A methionine set in a loop, just past a cysteine, stood out in this site on an actinomycete CGNR zinc finger domain-containing protein. The rest of the surface combined leucine-rich strand residues, further loops and helices bearing acidic side chains.

The target sequence was: MSNESIRLGWWWYPMDVLLDLLNSRPLINGEEQDALADPAEGRRWAREHGGDGSLAELTLLREARDALRDVARGKSSPAALGPLLEGVHQTPEITADGLRWTVVTPPHARLAVETVLAWAATEHNMPGRLRPCANDACQLFLLDRSRANRARWCSMAVCGNREKARRHYERTR

The starting binder, a 113-residue nanobody, was: QVQLQESGGGLVQAGGSLRLSCAASGNISSLGIMGWYRQAPGKEREFVAAIFSFGLKIYADSVKGRFTISRDNAKNTVYLQMNSLKPEDTAVYYCASISHDYWGQGTQVTVSS

Co-folded model of the target and the binder:
Amino acid sequence: MSNESIRLGWWWYPMDVLLDLLNSRPLINGEEQDALADPAEGRRWAREHGGDGSLAELTLLREARDALRDVARGKSSPAALGPLLEGVHQTPEITADGLRWTVVTPPHARLAVETVLAWAATEHNMPGRLRPCANDACQLFLLDRSRANRARWCSMAVCGNREKARRHYERTR
Amino acid sequence: QVQLQESGGGLVQAGGSLRLSCAASGNISSLGIMGWYRQAPGKEREFVAAIFSFGLKIYADSVKGRFTISRDNAKNTVYLQMNSLKPEDTAVYYCASISHDYWGQGTQVTVSS
């Protein structure tokens, strides 16, 4: 049985990077923004998220982001993420502290691969909780932590009027 | 598990200034999109300002030019500098990680005329 390795108590770190990556391309006042578009800014973004800051890494991050965004919006099958995991292996290692499993990636691919794996872990551990904002025009993603697992609106400045959406919801119930 | 704690609220005269702080604690390396919301008695909570991890800032029209959001990633802290305060700014102010759906408990701001 091929269970993905799930790191106990540490999977939050990859989820933080995943959400920041998904939200690196917002739509603000009708204009697309992209934190990864300028190479200097994008390489800084990668380093700030624990990457090596290489141009090759940035290229892989852009590809992973755009594929993950399409999958999370239901525009692509999860199978579209498969090529991003090409060459990825788990390798056992005996250390002074016992057995450790290590994810080995192609050069410069670690951060991008970790976001794809974080997405898979999120879908497994918190099914349906990572979703696009309910506003069709919004380019943001949220992790719904509410008990009822109901759709949540992002901020009103980025996503439109939360009060208008709330009043519409109440009228249709 | 992440906790957000606001501070810096209080009573201030109209035209005055306050600086709110939001300290994050817990095992998290990035808080994502951070923001401030406010809720006056009898009203719905409304958006005030947001800051993206890469520095893009967004303000509600009602506070543009008077409020400034900023962040200090080394201290895991987000700030709201509020200038030229008006009685209409009276509310409980909440800090949030918008993308992660974490919320603080709120701090009261009261602007007297």
């Amino acid at each position: 049985m091929s269970n993905e390795s799930i790191r106990l108590g540490w999977w939050w770190y990859p989820m933080d990077v995943l959400l920041d990556l998904l939200n690196s391309r917002p739509l603000i006042n009708g204009e697309e923004q992209d934190a990864l578009a300028d190479p200097a800014e994008g390489r800084r973004w990668a380093r700030e998220h624990g990457g090596d800051g290489s141009l090759a890494e940035l290229t892989l991050l852009r590809e992973a982001r755009d594929a993950l965004r399409d999958v999370a919006r239901g525009k692509s099958s999860p199978a579209a993420l498969g090529p991003l995991l090409e060459g990825v292996h788990q390798t056992p290692e005996i250390t002074a502290d016992g057995l450790r499993w290590t994810v080995v990636t192609p050069p410069h691919a670690r951060l991008a691969v970790e976001t794809v794996l974080a997405w898979a872990a999120t879908e497994h551990n918190m099914p349906g909780r990572l979703r696009p904002c309910a506003n069709d025009a919004c380019q943001l993603f949220l992790l719904d932590r509410s008990r009822a697992n109901r759709a949540r609106w992002c901020s009103m400045a980025v996503c439109g009027n939360r009060e208008k959406a709330r009043r519409h919801y109440e009228r249709t119930r | 598990q992440v906790q957000l704690q606001e501070s810096g609220g209080g009573l201030v005269q109209a035209g005055g200034s306050l600086r709110l702080s939001c300290a994050a604690s817990g095992n998290i390396s990035s808080l994502g999109i951070m923001g401030w919301y406010r809720q006056a008695p009898g009203k719905e909570r409304e958006f005030v300002a947001a800051i993206f991890s890469f520095g893009l800032k967004i303000y509600a029209d009602s506070v543009k030019g008077r409020f400034t959001i900023s962040r200090d990633n080394a201290k895991n802290t987000v700030y709201l500098q509020m200038n030229s305060l008006k009685p209409e700014d009276t509310a409980v102010y909440y800090c949030a990680s918008i993308s992660h759906d974490y919320w603080g408990q709120g701090t009261q701001v009261t602007v007297s005329s």

All structures and outcomes here were computed, with each verdict resting on a predicted interface and none on an assay. Residues are numbered sequentially along each chain, not by an antibody scheme. Each trial altered the best design so far, called the template.

The first trial made S29H and S30N in CDR1. Binder Ser29 had only grazed target Asp16, while Ser30 lay against it and hydrogen-bonded to target Asp20. The pair improved predicted binding and became the template. His29 reached target Tyr13, Asn30 bonded to target Asp16, Asp20 and His49, and binder Ser53 gained a bond to Asp20. The wider polar network may have helped, though neither replacement was tested alone.

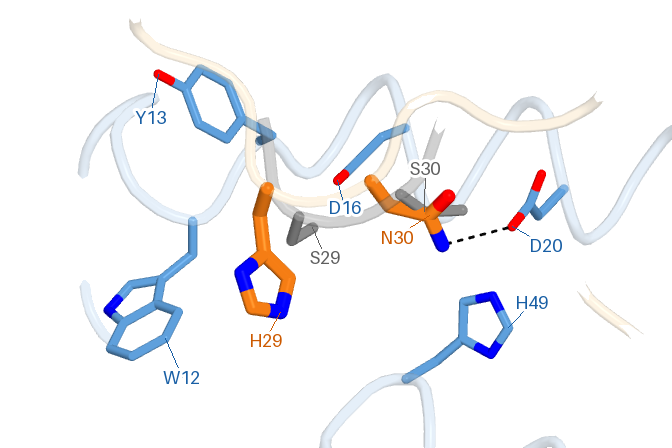
S29H and S30N are shown near target Tyr13, Asp16, Asp20 and His49, with old side chains gray, new ones orange and target residues blue. Dashes in these pictures mark polar contacts in a single prediction; the text goes by what most predictions agree on, which may be fewer bonds.

Trial 2 combined S53G and L56M in CDR2, where Ser53 had bonded to target Asp20 and Leu56 had rested on target Ile28. The change seemed to hurt predicted binding badly. No reliable pose emerged, so the loss of the serine hydroxyl was only a possible cause.

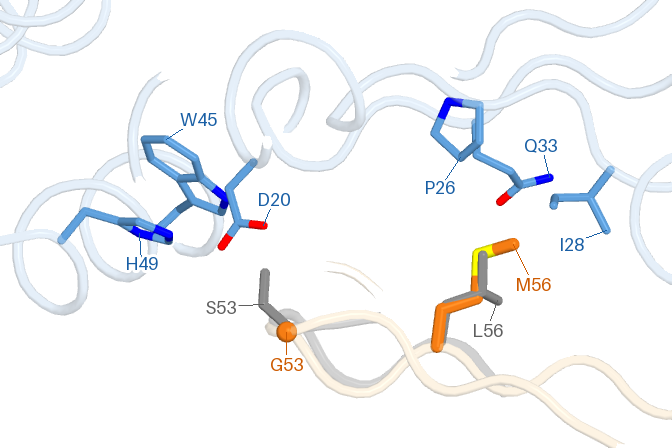
S53G and L56M are laid onto the earlier pose, beside target Asp20, Ile28 and Gln33.

Trial 3 paired S53G with Y102V, altering the serine at target Asp20 and a CDR3 tyrosine that lay along target Arg145 and bonded to it. The predicted outcome was a large loss of affinity, again without a dependable pose. Suspicion fell on the shared glycine, which cannot offer a side-chain bond and loosens a loop, but it was never isolated.

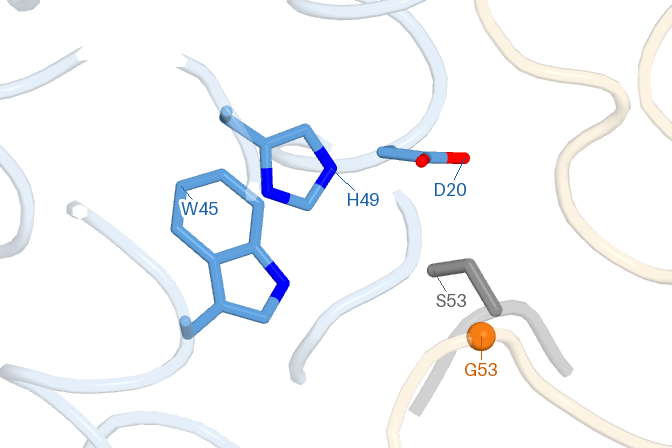
S53G is shown with target Asp20, Trp45 and His49.

Trial 4 introduced N30L and I98V. Binder Asn30 had bonded to target Asp16, Asp20 and His49, and binder Ile98 had touched target Trp153. In the model, the variant engaged the target about as strongly as the template, which was retained. Leu30 found no lasting partner, and Val98 met target Val158. The asparagine's bonds therefore looked dispensable, unless the valine had compensated.

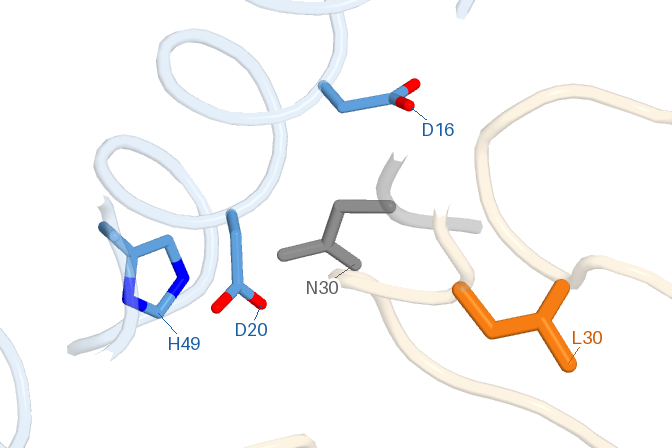
N30L is shown with target Asp16, Asp20 and His49.

Trial 5 changed the same asparagine through N30H and added D101G. Binder Asp101 had leaned on target Arg145 and bonded to the backbone there and at Ser146, close to target Asp144. Versus the template, this variant was predicted to be the stronger binder, and both replacements were carried forward. His30 kept the backbone bond to target Asp16 and lay against His49, while binder Ile28 and His29 also engaged Asp16. Gly101 made scant contact, and binder Ser53 lost its Asp20 bond. Relief of repulsion between the aspartates plausibly contributed, as might the resettled CDR1.

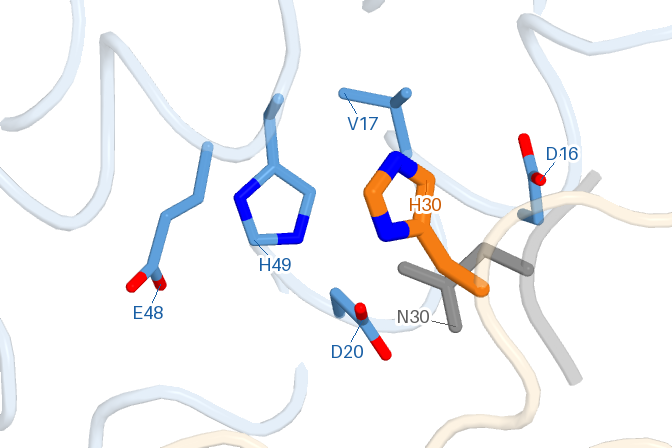
N30H is shown with target Asp16, Asp20, Glu48 and His49.

Trial 6 brought N27D, I33R, L56N and Y102F. On the target, the old residues had touched Trp12, Asn23 with Leu140, Gln33, and Arg145, respectively. With these installed, the binder was expected to be far inferior. It could not be placed with confidence. Putting arginine against nonpolar Leu140 was one plausible cause among several.

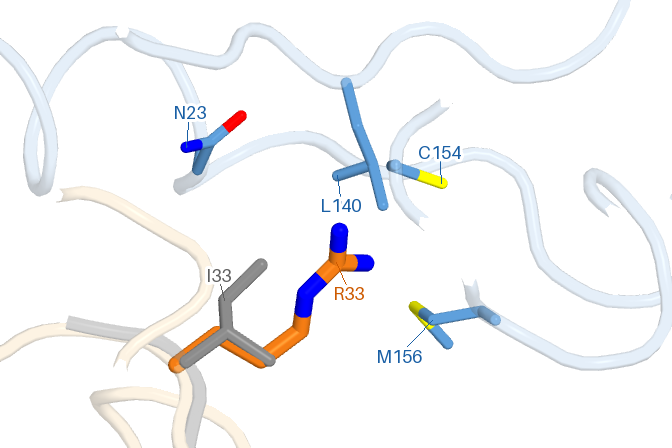
I33R is laid onto the earlier pose, beside target Asn23, Leu140, Cys154 and Met156.

Trial 7 tested F54W and S99T. Binder Phe54 had sat against target Ser24, Pro26 and Ala35, and Ser99 had paired backbone to backbone with target Leu143. The replacements weakened predicted binding. Trp54 added target Asn23 and Trp45, Thr99 preserved the pairing, and binder Ser53 regained Asp20, while binder Ile33 left Asn23. These mostly richer contacts did not explain the decline.

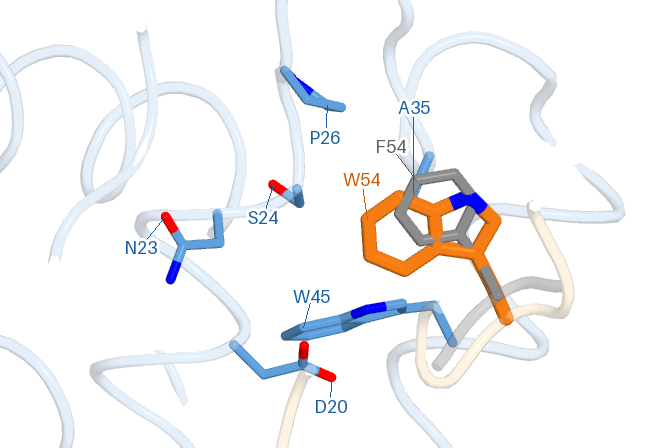
F54W is shown with target Asn23, Ser24, Pro26, Ala35 and Trp45.

Trial 8 combined F54W, at the same loop patch, with H100Y. Binder His100 had touched target Asp16 and Leu19 and made a backbone bond to Arg145. The change seemed to hurt modelled binding. Trp54 spread as before, and Tyr100 bonded to the Asp16 backbone and reached target Leu143, but lacked the Arg145 bond. Binder Ile28 left Asp16 and binder Phe47 left target Met156, suggesting that the larger rings fitted imperfectly in this template.

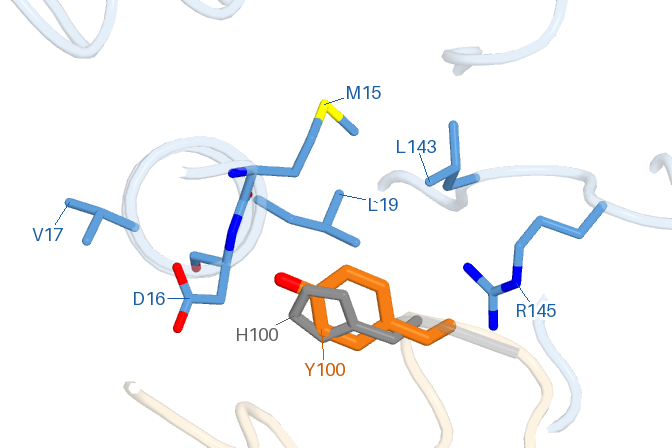
H100Y is shown with target Asp16, Leu19, Leu143 and Arg145.

Trial 9 restored the original serines through H29S and H30S. Both histidines had made backbone bonds to target Asp16, and His30 had also touched target His49. The variant was computed to engage the target less strongly than the template. Both serines bonded to Asp16, and Ser30 to target Asp20, yet binder Ile28 lost Asp16 and binder Phe52 lost target Met156. The bulk of one or both histidines apparently offered something that hydrogen bonds alone did not.

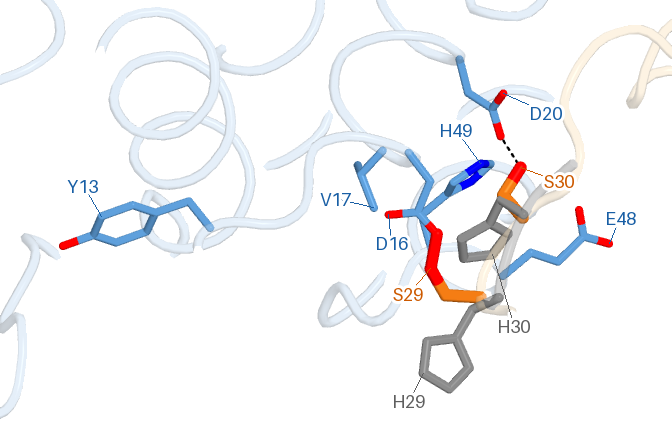
H29S and H30S are shown with target Tyr13, Asp16, Asp20 and His49.

Trial 10 made I58D and Y102W. Binder Ile58 had contacted target Ile28 and Met156, while Tyr102 had held target Arg145. Versus the template, this was predicted to be the weaker binder. Asp58 retained only Met156, and Trp102 lay on Arg145 without bonding to it. Either a charge on a greasy patch or the missing hydroxyl could have been responsible.

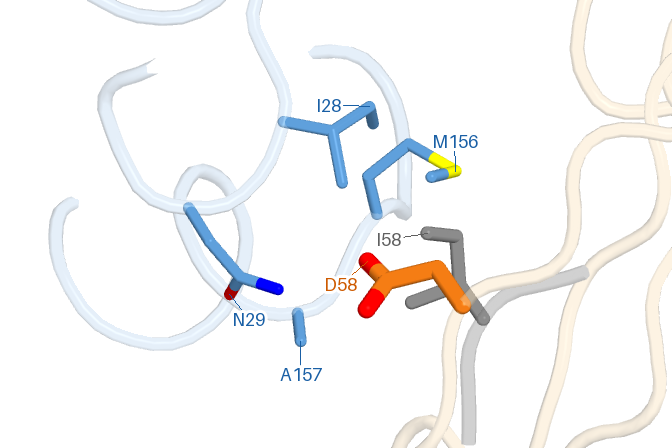
I58D is shown with target Ile28, Met156 and Ala157.

Trial 11 introduced F52S and F54K. Binder Phe52 had spanned target Pro26, Ile28, Leu140 and Met156, and Phe54 had covered target Ser24, Pro26 and Ala35. The predicted outcome was a steep loss of affinity. No trustworthy pose resulted, but exchanging both rings for polar side chains probably stripped CDR2 of much of its nonpolar contact surface.

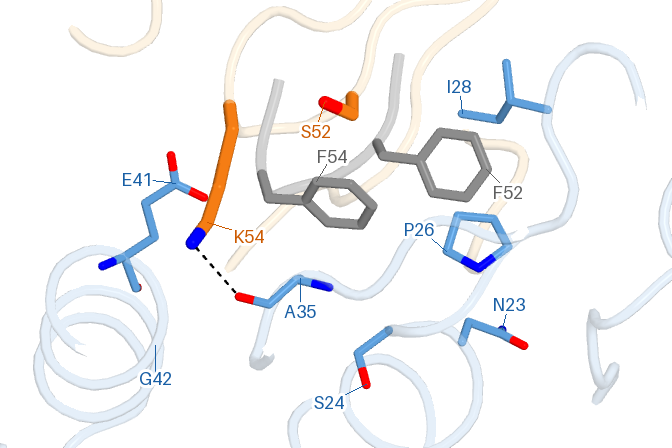
F52S and F54K are shown with target Ser24, Pro26, Ile28 and Ala35.

Trial 12 tried F54M and L56F, replacing the ring beside target Pro26 and the leucine on target Gln33. The modelled variant engaged the target far less strongly than the template. The binder shifted: Met54 moved to target Glu41, Phe56 had no stable partner, and CDR1 gave up contacts with target Asp16 as His30 met target Glu48. Shape, as well as hydrophobicity, seemed to matter in CDR2.

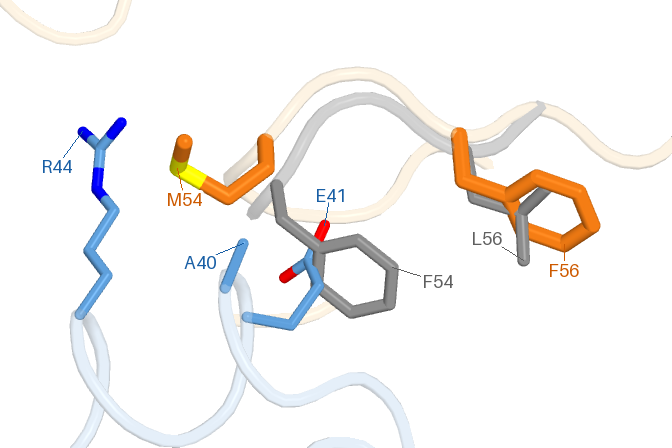
F54M and L56F are shown near target Ala40, Glu41 and Arg44, with the old binder laid onto the new pose.

Trial 13 combined S53E, F54L, L56P and H100R. Binder Ser53 had brushed target Asp20 and Trp45, and the others had met the target's Pro26 patch, Gln33, and Asp16, Leu19 and Arg145, respectively. The set sharply weakened predicted binding. In a shifted pose, Leu54 kept only target Ala35, Pro56 touched target Ile28, and CDR1 lost bonds to Asp16. Arg100 formed a salt bridge with Asp20, but Glu53 brought a negative charge near that same residue, a likely penalty.

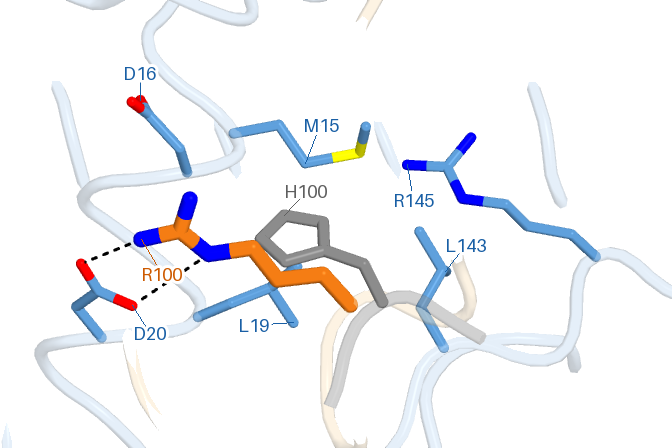
H100R is shown with target Asp16, Leu19, Asp20 and Arg145.

Trial 14 made S53R and F54L, at the serine near target Asp20 and the ring on target Ser24, Pro26 and Ala35. The change seemed to hurt severely in the prediction, which left the pose unresolved. Arginine's charge should have suited Asp20, so its size or the loss of the neighbouring ring was the likelier problem.

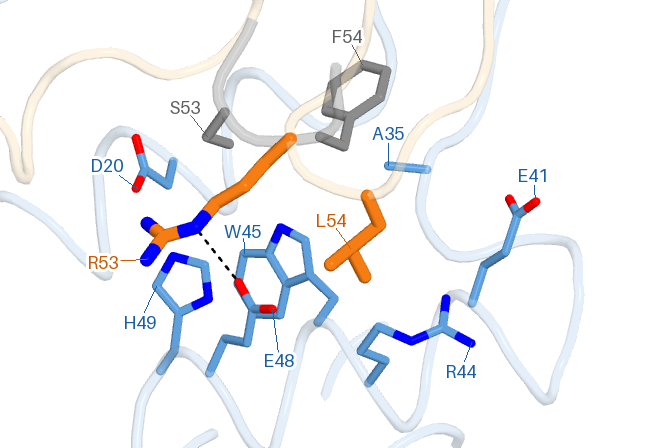
S53R and F54L are shown with target Asp20, Ala35 and Trp45.

Trial 15 placed S99I and H100R in CDR3, where Ser99 had paired with the backbone of target Leu143 and His100 had met target Asp16, Leu19 and Arg145. The predicted outcome was a loss of affinity. Arg100 made a salt bridge with Asp16, while Ile99 touched target Leu140 and Leu142 but lost the pairing. That loss, along with reduced CDR1 contact at Asp16, may have outweighed the gains.

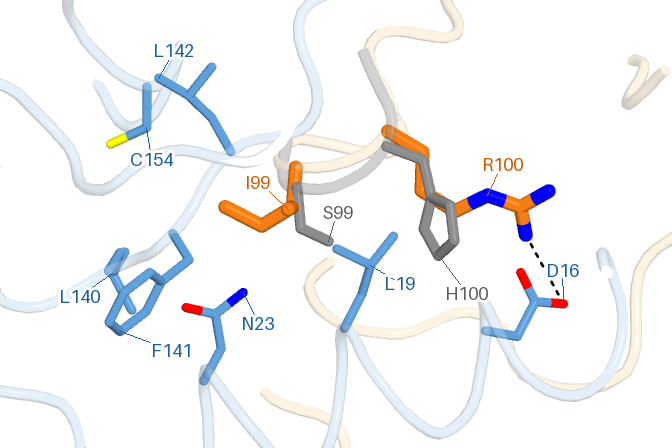
S99I and H100R are shown with target Asp16, Leu19, Leu140 and Leu142.

Trial 16 tested N27F and I98F. Binder Asn27 had rested on target Trp12, and Ile98 on target Cys154 and Met156. The variant was predicted to engage the target less strongly than the template. Phe27 stayed on Trp12 and Phe98 kept only Met156, so the added bulk found no new partners and perhaps fitted less well.

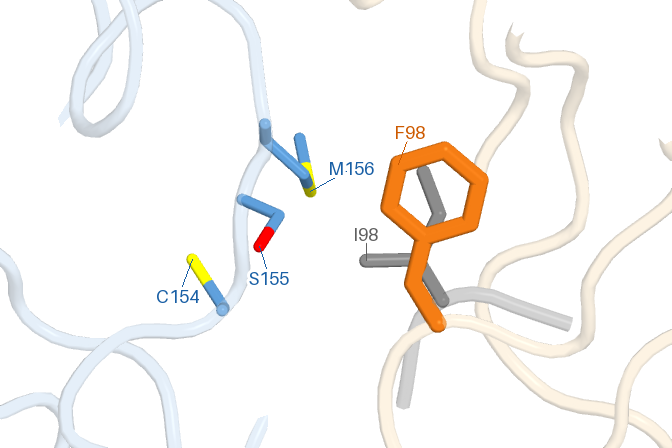
I98F is shown with target Cys154, Ser155 and Met156.

Trial 17 introduced L56G and S99N, replacing the leucine on target Gln33 and the serine paired with target Leu143. Versus the template, this was expected to be a much weaker binder. The pose moved, Gly56 only skimmed target Ile28, and binder Phe52 left target Leu140. Asn99 met target Asn23 and lost the backbone pairing, which again suggested that the pairing mattered, although a looser CDR2 could also have contributed.

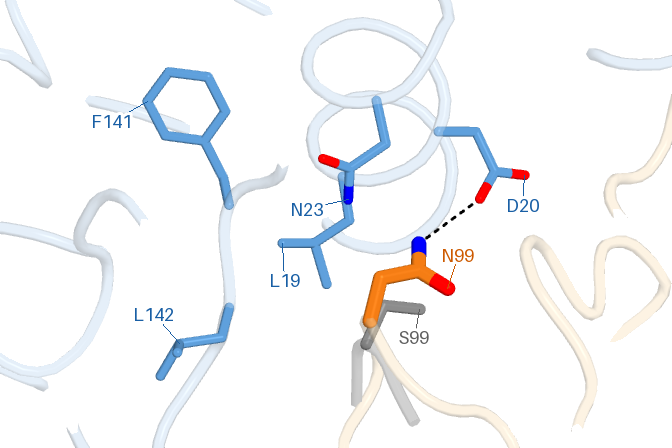
S99N is shown with target Leu19, Asp20, Asn23 and Leu142.

Trial 18 combined F52W, F54W, S99T and H100Y. The binder's phenylalanines had covered the target surface around Pro26, Ser99 had paired with target Leu143, and His100 had met target Asp16, Leu19 and Arg145. With these installed, the binder was predicted to be superior, and it became the template. Trp52 bonded to the backbone of target Asn23 and touched Pro26, while Trp54 spread over target Asp20, Asn23, Ser24, Ala35 and Trp45. Thr99 kept the pairing and joined Tyr100 on Leu19. Binder Tyr37 and Ser53 gained bonds to target Ser155 and Asp20, respectively, although CDR1 lost its backbone bonds to Asp16. Three of these replacements had featured in the setbacks of trials 7 and 8, so their value apparently depended on context. F52W was the new element, but it was never tested alone.

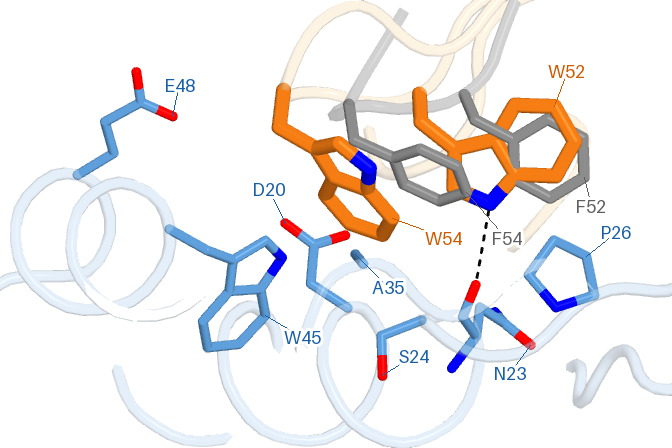
F52W and F54W are shown with target Asp20, Asn23, Pro26, Ala35 and Trp45.

That design was the best overall and was predicted to bind far better than the start. It carried S29H, S30H, F52W, F54W, S99T, H100Y and D101G, and its modelled interface was confident.

Its sequence was: QVQLQESGGGLVQAGGSLRLSCAASGNIHHLGIMGWYRQAPGKEREFVAAIWSWGLKIYADSVKGRFTISRDNAKNTVYLQMNSLKPEDTAVYYCASITYGYWGQGTQVTVSS

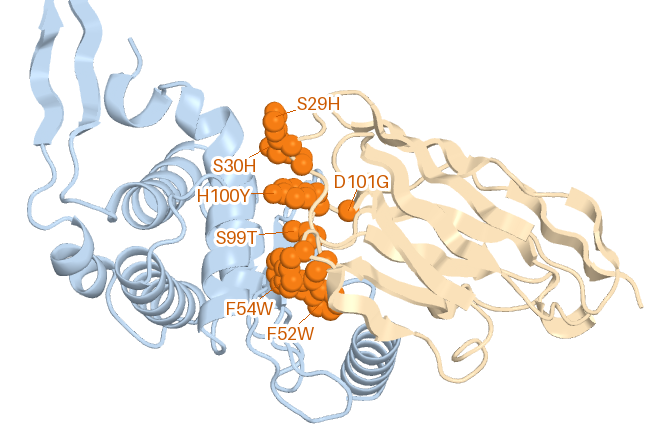
The whole final complex is shown with the target pale blue, the binder pale orange and side chains that differ from the start as orange spheres.

The predictions favored a binder with aromatic residues at 52 and 54, covering the target around Asn23 and Pro26, and a small serine between them that could bond to target Asp20. In CDR3 they favored serine or threonine at 99, which preserved the backbone pairing with target Leu143, a ring at 100 over target Leu19, and tyrosine at 102 against target Arg145. The tryptophans, Thr99 and Tyr100 were favored only as a set. Histidines were preferred to serines at binder 29 and 30, and glycine replaced the acid at 101 as part of a favored pair.

The best model also kept nonpolar binder residues at 33, 47, 56, 58 and 98 against target Leu140, Ile28 and Met156, with framework Tyr37 bonded to target Ser155 and framework Glu44 in a salt bridge with target Lys164. Because replacements always came in groups, the cautions remained inferences. The predictions disfavored variants with charge at binder 33 or 58, glycine or a long charged residue at 53, a nonaromatic residue at 54, or no leucine at 56, and an added salt bridge from position 100 did not rescue either variant that made one.